# Side-chain swaps in a minibinder against a DUF1893 protein

The target was a DUF1893 domain-containing protein from Bacillota: MKDIELAKDTLEKENLSLVIVKDGKILFRSADKGIKPIYNAVLQSEKNFKGSSIADKVTGKAAALLCKCLDIKRLFTEIISEGAINVLENSHIIFTYDKAIPYIKNRDMTDVCPIEKIAQYIDEPEVLISKISEFLENIRKSS

The starting design was a 64-residue minibinder: VRVRLSRRNARRLRRDHRADRPEAEAWLRRRGEPIPPDPPEDGPTFSEAFLTAFLSFLFDKSLR

Structure prediction before any mutation:
Amino acid sequence: MKDIELAKDTLEKENLSLVIVKDGKILFRSADKGIKPIYNAVLQSEKNFKGSSIADKVTGKAAALLCKCLDIKRLFTEIISEGAINVLENSHIIFTYDKAIPYIKNRDMTDVCPIEKIAQYIDEPEVLISKISEFLENIRKSS
Amino acid sequence: VRVRLSRRNARRLRRDHRADRPEAEAWLRRRGEPIPPDPPEDGPTFSEAFLTAFLSFLFDKSLR
Repeated sequence: MKDIELAKDTLEKENLSLVIVKDGKILFRSADKGIKPIYNAVLQSEKNFKGSSIADKVTGKAAALLCKCLDIKRLFTEIISEGAINVLENSHIIFTYDKAIPYIKNRDMTDVCPIEKIAQYIDEPEVLISKISEFLENIRKSS
Repeated sequence: VRVRLSRRNARRLRRDHRADRPEAEAWLRRRGEPIPPDPPEDGPTFSEAFLTAFLSFLFDKSLR
């Protein structure tokens, strides 16, 4: 079984949002929503995700930039944004998707998702990581 | 610290900042946050303080 097939199968069977597989082993899984799963994978510095395969539910520009940061080999996602496609087409990542959408909307369907709103201006993964860290930290403190 | 954006993204950010500046400044004042200097009228670089303030505003606005 190919790593990408194991990742896709695991995503569906366990009703997850993100699965990372390398060398036939599941290295990361999460059912959490939004940017948190892929962002938390980036924070796991002791794990080497280089050359891995990812199955994702929804991939926006922010998630695509983080996939580049992880140096993954393959991505499958059920839903992908135009911004994510642009990022991935300028990368080494082999990607497939079920459906493309212009942008990922907020919960009220009135505007772009908050993370995608800030990611639209950012092309460098390190800058994006810094801003995500700041914004997630501020949410935690105010809760 | 200075952050470099692509030419396209720098122009988009300036455009969007011009459109939302009064609301963004009011939001910062309500939070007791400093209002950073405006970015230069052109060029690819922005202060980290400006980006943090304006992107924080946009992030909060998108949550509503």

The target site was largely helical. Pro114, Ile115, Ile118, Tyr121, Phe135 and Ile139 offered hydrophobic surface, with polar residues such as Asp123, Lys131 and Glu134 nearby. The binder's first helix lay against Tyr121, while its second covered the hydrophobic patch. Below, residues numbered above 100 belong to the target, and all others to the binder.

All structures and outcomes came from computational prediction, and binding was never measured. Each candidate was built from the best design so far, called the reference, and compared with it.

## Candidate 1: Leu5Asp, Phe59Tyr, Arg64Trp

Binder Leu5 grazed target Tyr121, Phe59 rested against Pro114, Ile115, Ile118, Phe135 and Ile139, and the terminal Arg64 had no consistent partner. With Asp, Tyr and Trp in their places, the modelled interface deteriorated sharply, and the binder could not be placed reliably. A hydroxyl in the hydrophobic patch may have been costly, but the three swaps could not be separated.

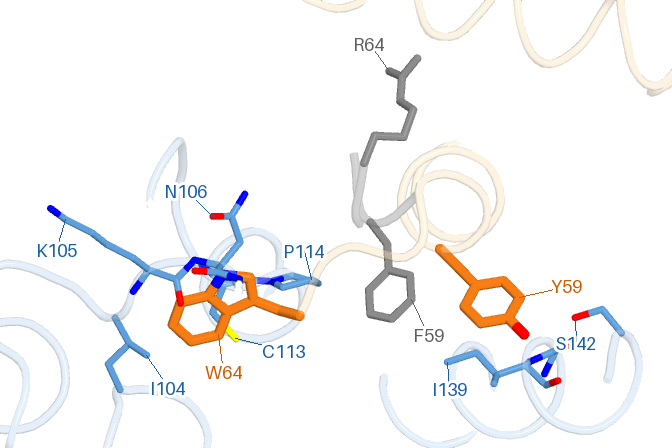
Phe59Tyr and Arg64Trp overlaid on the reference pose near target Asn106, Pro114 and Ile139, with old side chains gray, new ones orange and target residues blue. In every panel, a dashed line is a polar contact in that particular model; a bond that most other predictions lack is treated as absent in the text.

## Candidate 2: Asn9Ser

Asn9, in the first helix, touched target Tyr121 and hydrogen-bonded to Asp123. Shortening it to serine left predicted binding essentially unchanged. Serine kept both interactions, suggesting that either small polar residue could serve, although binder Leu55 lost contact with Ile118. The swap was not kept.

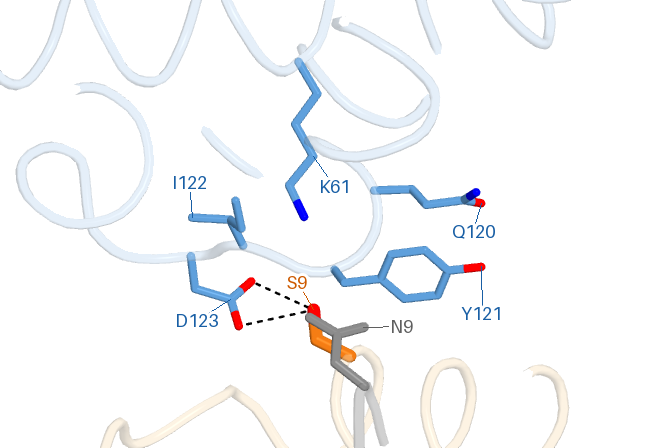
Asn9Ser beside target Tyr121 and Asp123.

## Candidate 3: Glu48Ala, Thr52Ile, Arg64Val

Hydrophobic residues replaced Glu48, which sat near the similarly charged target Glu134, Thr52, which hydrogen-bonded to Lys131, and the unengaged Arg64. This candidate was predicted to bind much more weakly and had no dependable placement. Losing the hydroxyl at position 52 plausibly outweighed any relief of charge repulsion, though no swap was isolated.

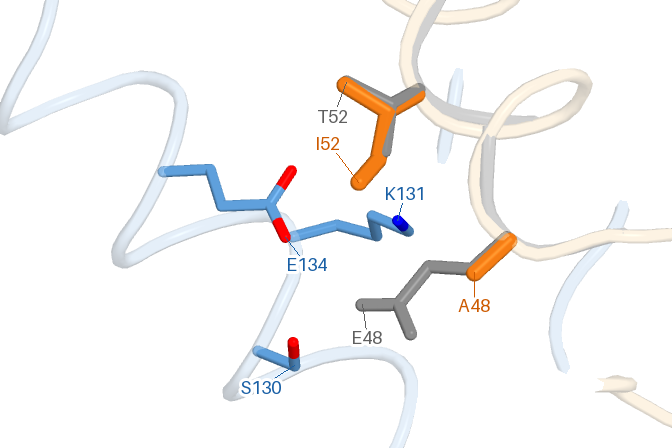
Thr52Ile and Glu48Ala overlaid on the reference pose near target Lys131 and Glu134.

## Candidate 4: Leu55His, Leu58Phe, Phe59Pro

All three swaps fell in the second helix. Leu55 had contacted target Ile118, Tyr121 and Phe135, Leu58 had leaned on Lys117 and Tyr121, and Phe59 had covered the hydrophobic patch. The combination was expected to hurt badly, and the binding geometry became uncertain. Proline disrupts helices and histidine is more polar than leucine, so both the helix and its hydrophobic face may have suffered.

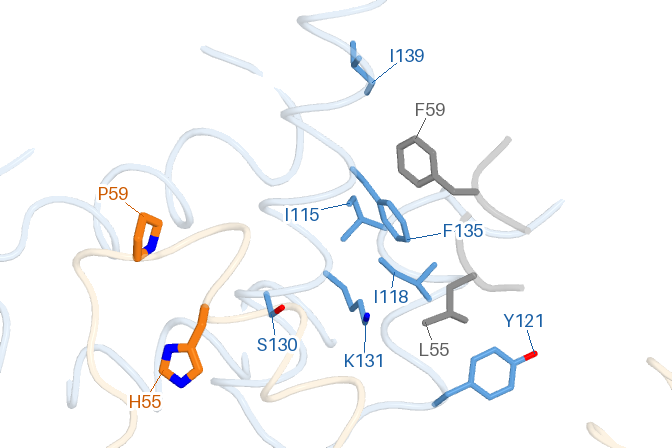
Phe59Pro and Leu55His overlaid on the reference pose near target Ile118, Tyr121 and Phe135.

## Candidate 5: Leu5Gln, Leu13Ala, Leu58Met

Each of these leucines touched target Tyr121, Leu5 only lightly, and Leu58 also met Lys117. Replacing them caused a large deterioration in the modelled interface, with no trustworthy arrangement of the chains. A reasonable inference was that the swaps together loosened the packing around Tyr121.

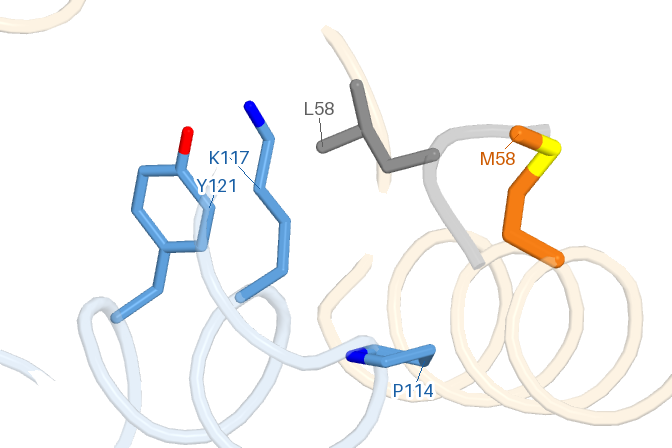
Leu58Met overlaid on the reference pose near target Pro114, Lys117 and Tyr121.

## Candidate 6: Asn9Met, Arg12Leu, Ser56Ile

Asn9 and Arg12 both touched target Tyr121 and hydrogen-bonded to Asp123 and Gln120, respectively, while Ser56 just brushed Phe135. Making all three hydrophobic was predicted to weaken binding. The new contacts could not be assigned, but methionine and leucine cannot reproduce those side-chain hydrogen bonds, which may have contributed.

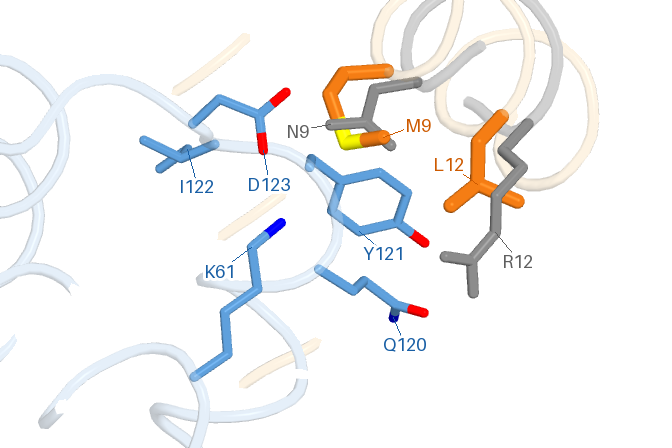
Asn9Met and Arg12Leu near target Gln120, Tyr121 and Asp123.

## Candidate 7: Ser56Asp

Here Ser56, at the edge of target Phe135, was changed alone to aspartate. The modelled interface deteriorated severely, leaving the binder's position unresolved. A carboxylate is costly to strip of water and was probably ill suited beside the aromatic ring.

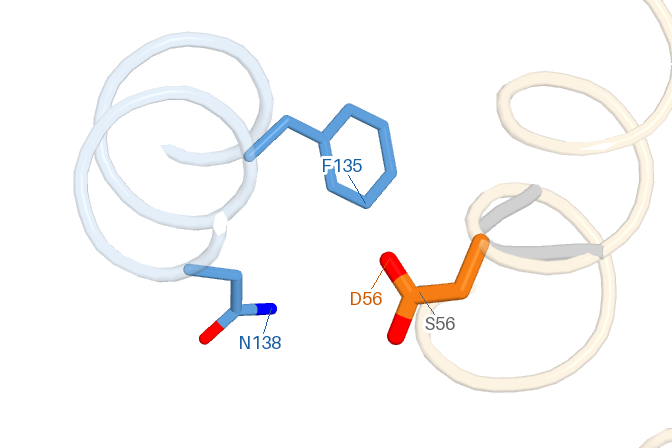
Ser56Asp overlaid on the reference pose near target Phe135 and Asn138.

## Candidate 8: Glu48Arg

This swap reversed the charge of Glu48, which lay close to the negative target Glu134. Much weaker binding was predicted, and no reliable complex emerged. Simple pairing with Glu134 would have suggested the opposite result. Arginine may instead have been repelled by the nearby target Lys131.

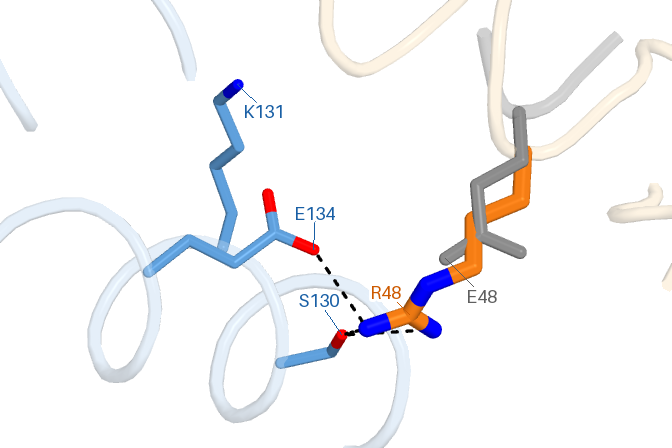
Glu48Arg near target Lys131 and Glu134.

## Candidate 9: Thr52Ser, Leu55Met, Leu63Arg

In the starting design, still the reference, Thr52 hydrogen-bonded to target Lys131, Leu55 contacted Ile118, Tyr121 and Phe135, and Leu63 touched Pro114. With the three swaps the modelled interface improved, and this candidate became the reference.

Ser52 hydrogen-bonded to both Lys131 and Glu134. Met55 kept leucine's partners and also reached Ile122 and Lys131, while Arg63 stayed against Pro114. Binder Ser62 gained a hydrogen bond to the backbone of Val112. Methionine's flexible reach and serine's added bond were plausible contributors, but the gain belonged to the set.

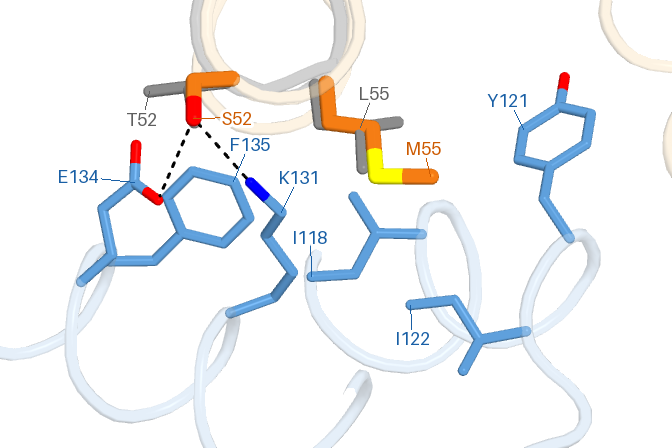
Leu55Met and Thr52Ser among target Ile118, Ile122, Lys131 and Glu134.

## Candidate 10: Ser56Trp

Ser56 now made only glancing contact with target Glu134 and Phe135. With tryptophan there, the design was predicted to bind far more tightly, and the swap was carried forward. Trp56 lay against Phe135 and Asn138. Its broad ring probably covered surface that serine could not reach, without the charge that aspartate had brought.

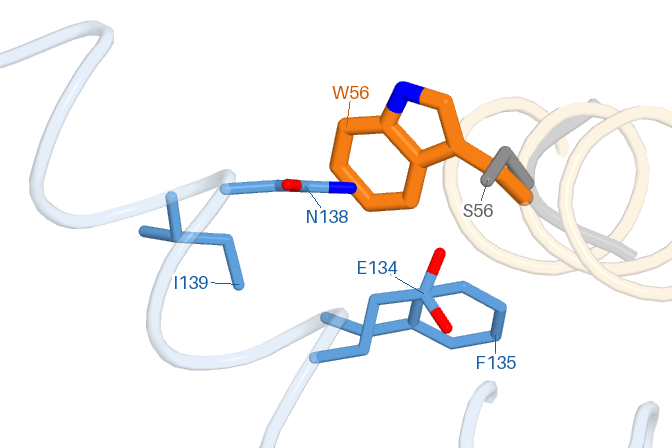
Ser56Trp beside target Phe135 and Asn138.

## Candidate 11: Ser6Arg

Ser6, in a loop, hydrogen-bonded to target Asp123 through both its backbone and its side chain. The swap to arginine was expected to hurt greatly, and the binder lost its well-defined placement. Although arginine can pair with aspartate, its length probably did not suit this close-range arrangement.

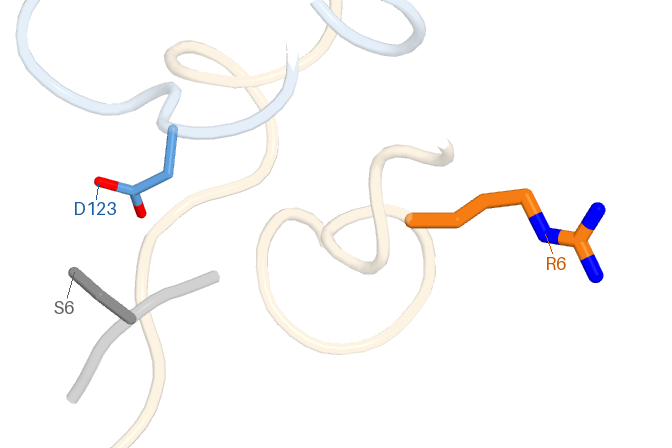
Ser6Arg overlaid on the reference pose near target Asp123.

## Candidate 12: Val3Ile, His17Tyr, Glu48Asp

Val3, in the first strand, touched target Val127, and His17 had no persistent partner. In the current reference, Glu48 formed a salt bridge with Lys131 but remained near Glu134. Tighter binding was predicted after these swaps, and all three entered the reference.

Ile3 still met Val127, and Tyr17 remained unengaged. Asp48 kept the salt bridge without the close approach to Glu134, while binder Met55 lost contact with Lys131. The shorter acid may have preserved attraction while easing repulsion, although it was never tested alone.

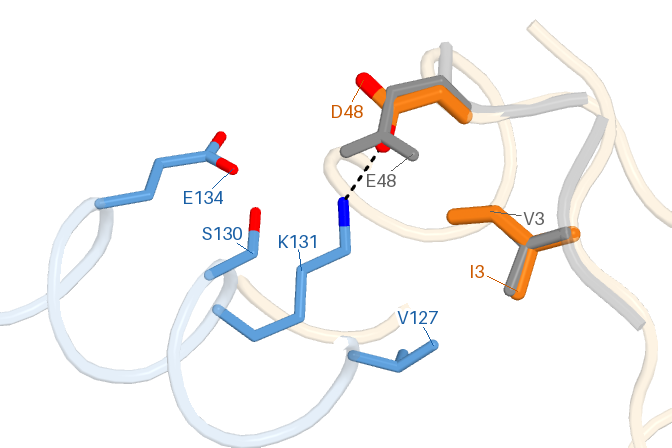
Glu48Asp and Val3Ile near target Val127, Lys131 and Glu134.

## Candidate 13: Arg64His

By now Arg64 rested against target Asp108, and its backbone hydrogen-bonded to Asn106 and to the backbone of Asp108. Histidine left the modelled interface about as good as before and was not adopted. His64 only skimmed Asp108, but binder Ser62 picked up a hydrogen bond to the Val112 backbone, which may have offset the losses.

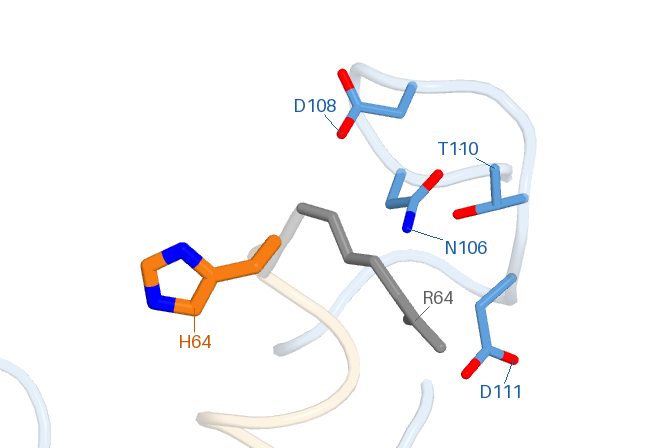
Arg64His near target Asn106 and Asp108.

## Candidate 14: Phe59Tyr

This swap, now made alone, added a hydroxyl to the ring lying among target Pro114, Ile115, Ile118, Phe135 and Ile139. The candidate was predicted to bind more weakly. Tyrosine kept the same neighbors, so the contacts did not explain the decline. Burying a polar group among hydrophobic side chains was a possible cost.

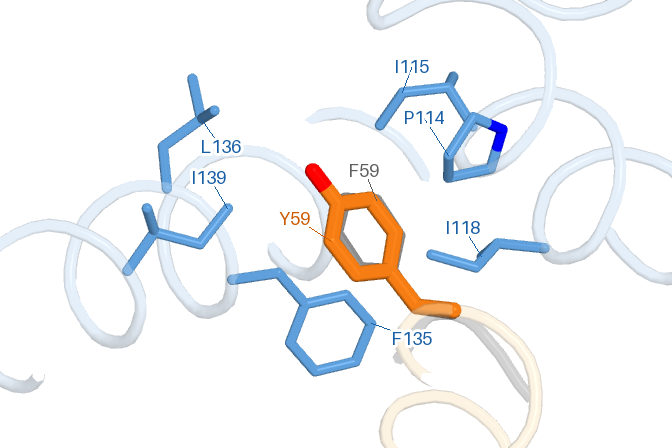
Phe59Tyr among target Pro114, Ile115, Ile118, Phe135 and Ile139.

## Candidate 15: Ser6Lys, Ser62Glu, Arg63Glu

Ser6 hydrogen-bonded to target Asp123. Ser62 touched Asp111 and Pro114 and bonded to Asn106 through its backbone, while Arg63 contacted Pro114 and Ile139. Under the three charge changes, the modelled interface deteriorated markedly.

Lys6 formed a salt bridge with Asp123 and Glu62 formed one with Lys117, but Glu62 also sat near the negative Asp111, and Glu63 lost Ile139. Elsewhere, Arg12 lost its hydrogen bond to Gln120, Met55 lost Ile122 and Phe135, and Asp48 approached Glu134. The new salt bridges apparently could not repay the lost packing and added repulsion.

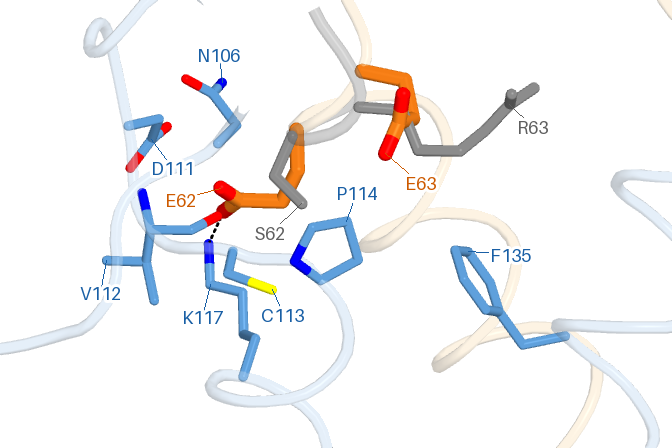
Ser62Glu and Arg63Glu near target Asp111, Pro114 and Lys117.

## Candidate 16: Ser52Leu

Ser52 hydrogen-bonded to target Lys131 and Glu134. Leucine in its place was expected to hurt severely, and no bound geometry could be trusted. Together with the earlier candidate containing Thr52Ile, this suggested that these charged neighbors favored a small hydroxyl-bearing residue over a hydrocarbon.

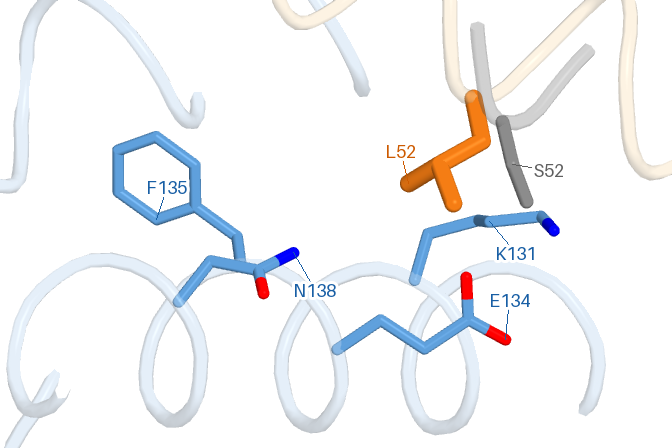
Ser52Leu near target Lys131 and Glu134.

## Candidate 17: Met55Leu, Trp56Leu, Ser62Asn

Met55 contacted target Ile118, Tyr121, Ile122 and Phe135, Trp56 covered Phe135 and Asn138, and Ser62 engaged Asn106, Asp111 and Pro114. Swapping all three gave weaker predicted binding.

Leu55 no longer reached Ile122, and Leu56 kept tryptophan's partners with a smaller side chain. Asn62 touched Pro114 and Lys117 but lost Asn106 and Asp111. New hydrogen bonds, from binder Asn9 to the Tyr121 backbone and from Arg31 to Asn138, did not compensate. Reduced packing was a likely cause, though no single swap could be blamed.

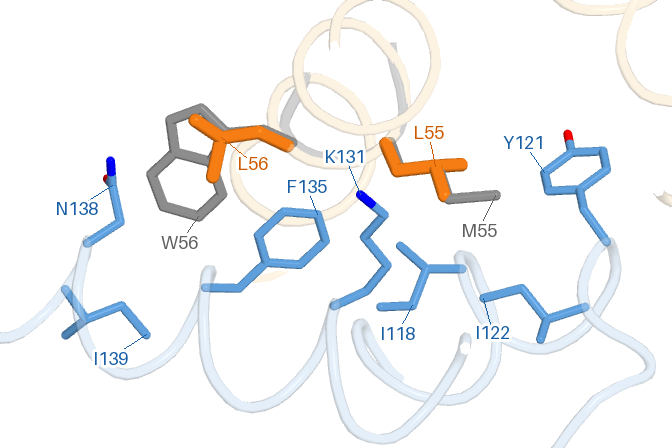
Met55Leu and Trp56Leu near target Ile122, Phe135 and Asn138.

## Candidate 18: Phe59Met

A flexible methionine replaced the ring that spanned the target's hydrophobic patch. The design was predicted to bind far more weakly. Met59 retained Pro114, Ile118 and Phe135 but missed Ile115 and Ile139. Among other shifts, binder Ser6 lost its bonds to Asp123 and Met55 lost Phe135. Hydrophobicity alone seemed insufficient, and the ring's shape may have helped seat the whole binder.

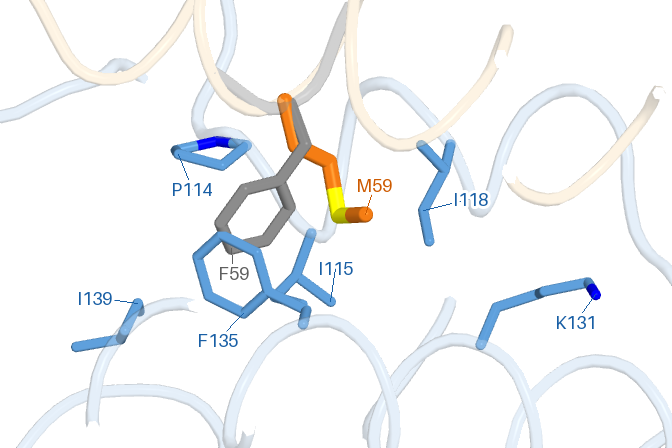
Phe59Met among target Ile115, Ile118, Phe135 and Ile139.

## The final design and the target's preferences

Candidate 12 was the best overall and was predicted to bind far more tightly than the starting design, with a confidently modelled interface. It carried Val3Ile, His17Tyr, Glu48Asp, Thr52Ser, Leu55Met, Ser56Trp and Leu63Arg.

Its sequence was: VRIRLSRRNARRLRRDYRADRPEAEAWLRRRGEPIPPDPPEDGPTFSDAFLSAFMWFLFDKSRR

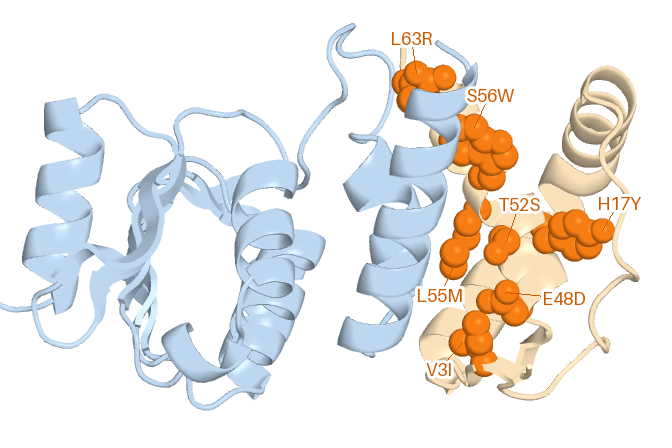
The final complex, with the target pale blue, the binder pale orange and side chains that differ from the start as orange spheres.

The predictions favored a hydrophobic face on the binder's second helix. The clearest evidence supported phenylalanine at 59, in the patch around target Ile115 and Ile139, and tryptophan at 56, against Phe135 and Asn138. Met55 and Leu58 extended this face to Tyr121, which Leu13 and Asp16 met from the first helix, and Ile3 covered Val127. The individual contributions of these supporting residues were not isolated.

Around that core, the predictions favored short polar side chains: serine at 6 and asparagine or serine at 9 for target Asp123, a small hydroxyl at 52 for Lys131 and Glu134, and an acid at 48, probably best as aspartate, for Lys131. They disfavored tyrosine or methionine at 59, aspartate at 56, hydrophobic bulk at 52, and long positive side chains at 6 or 48, even with a target acid close by.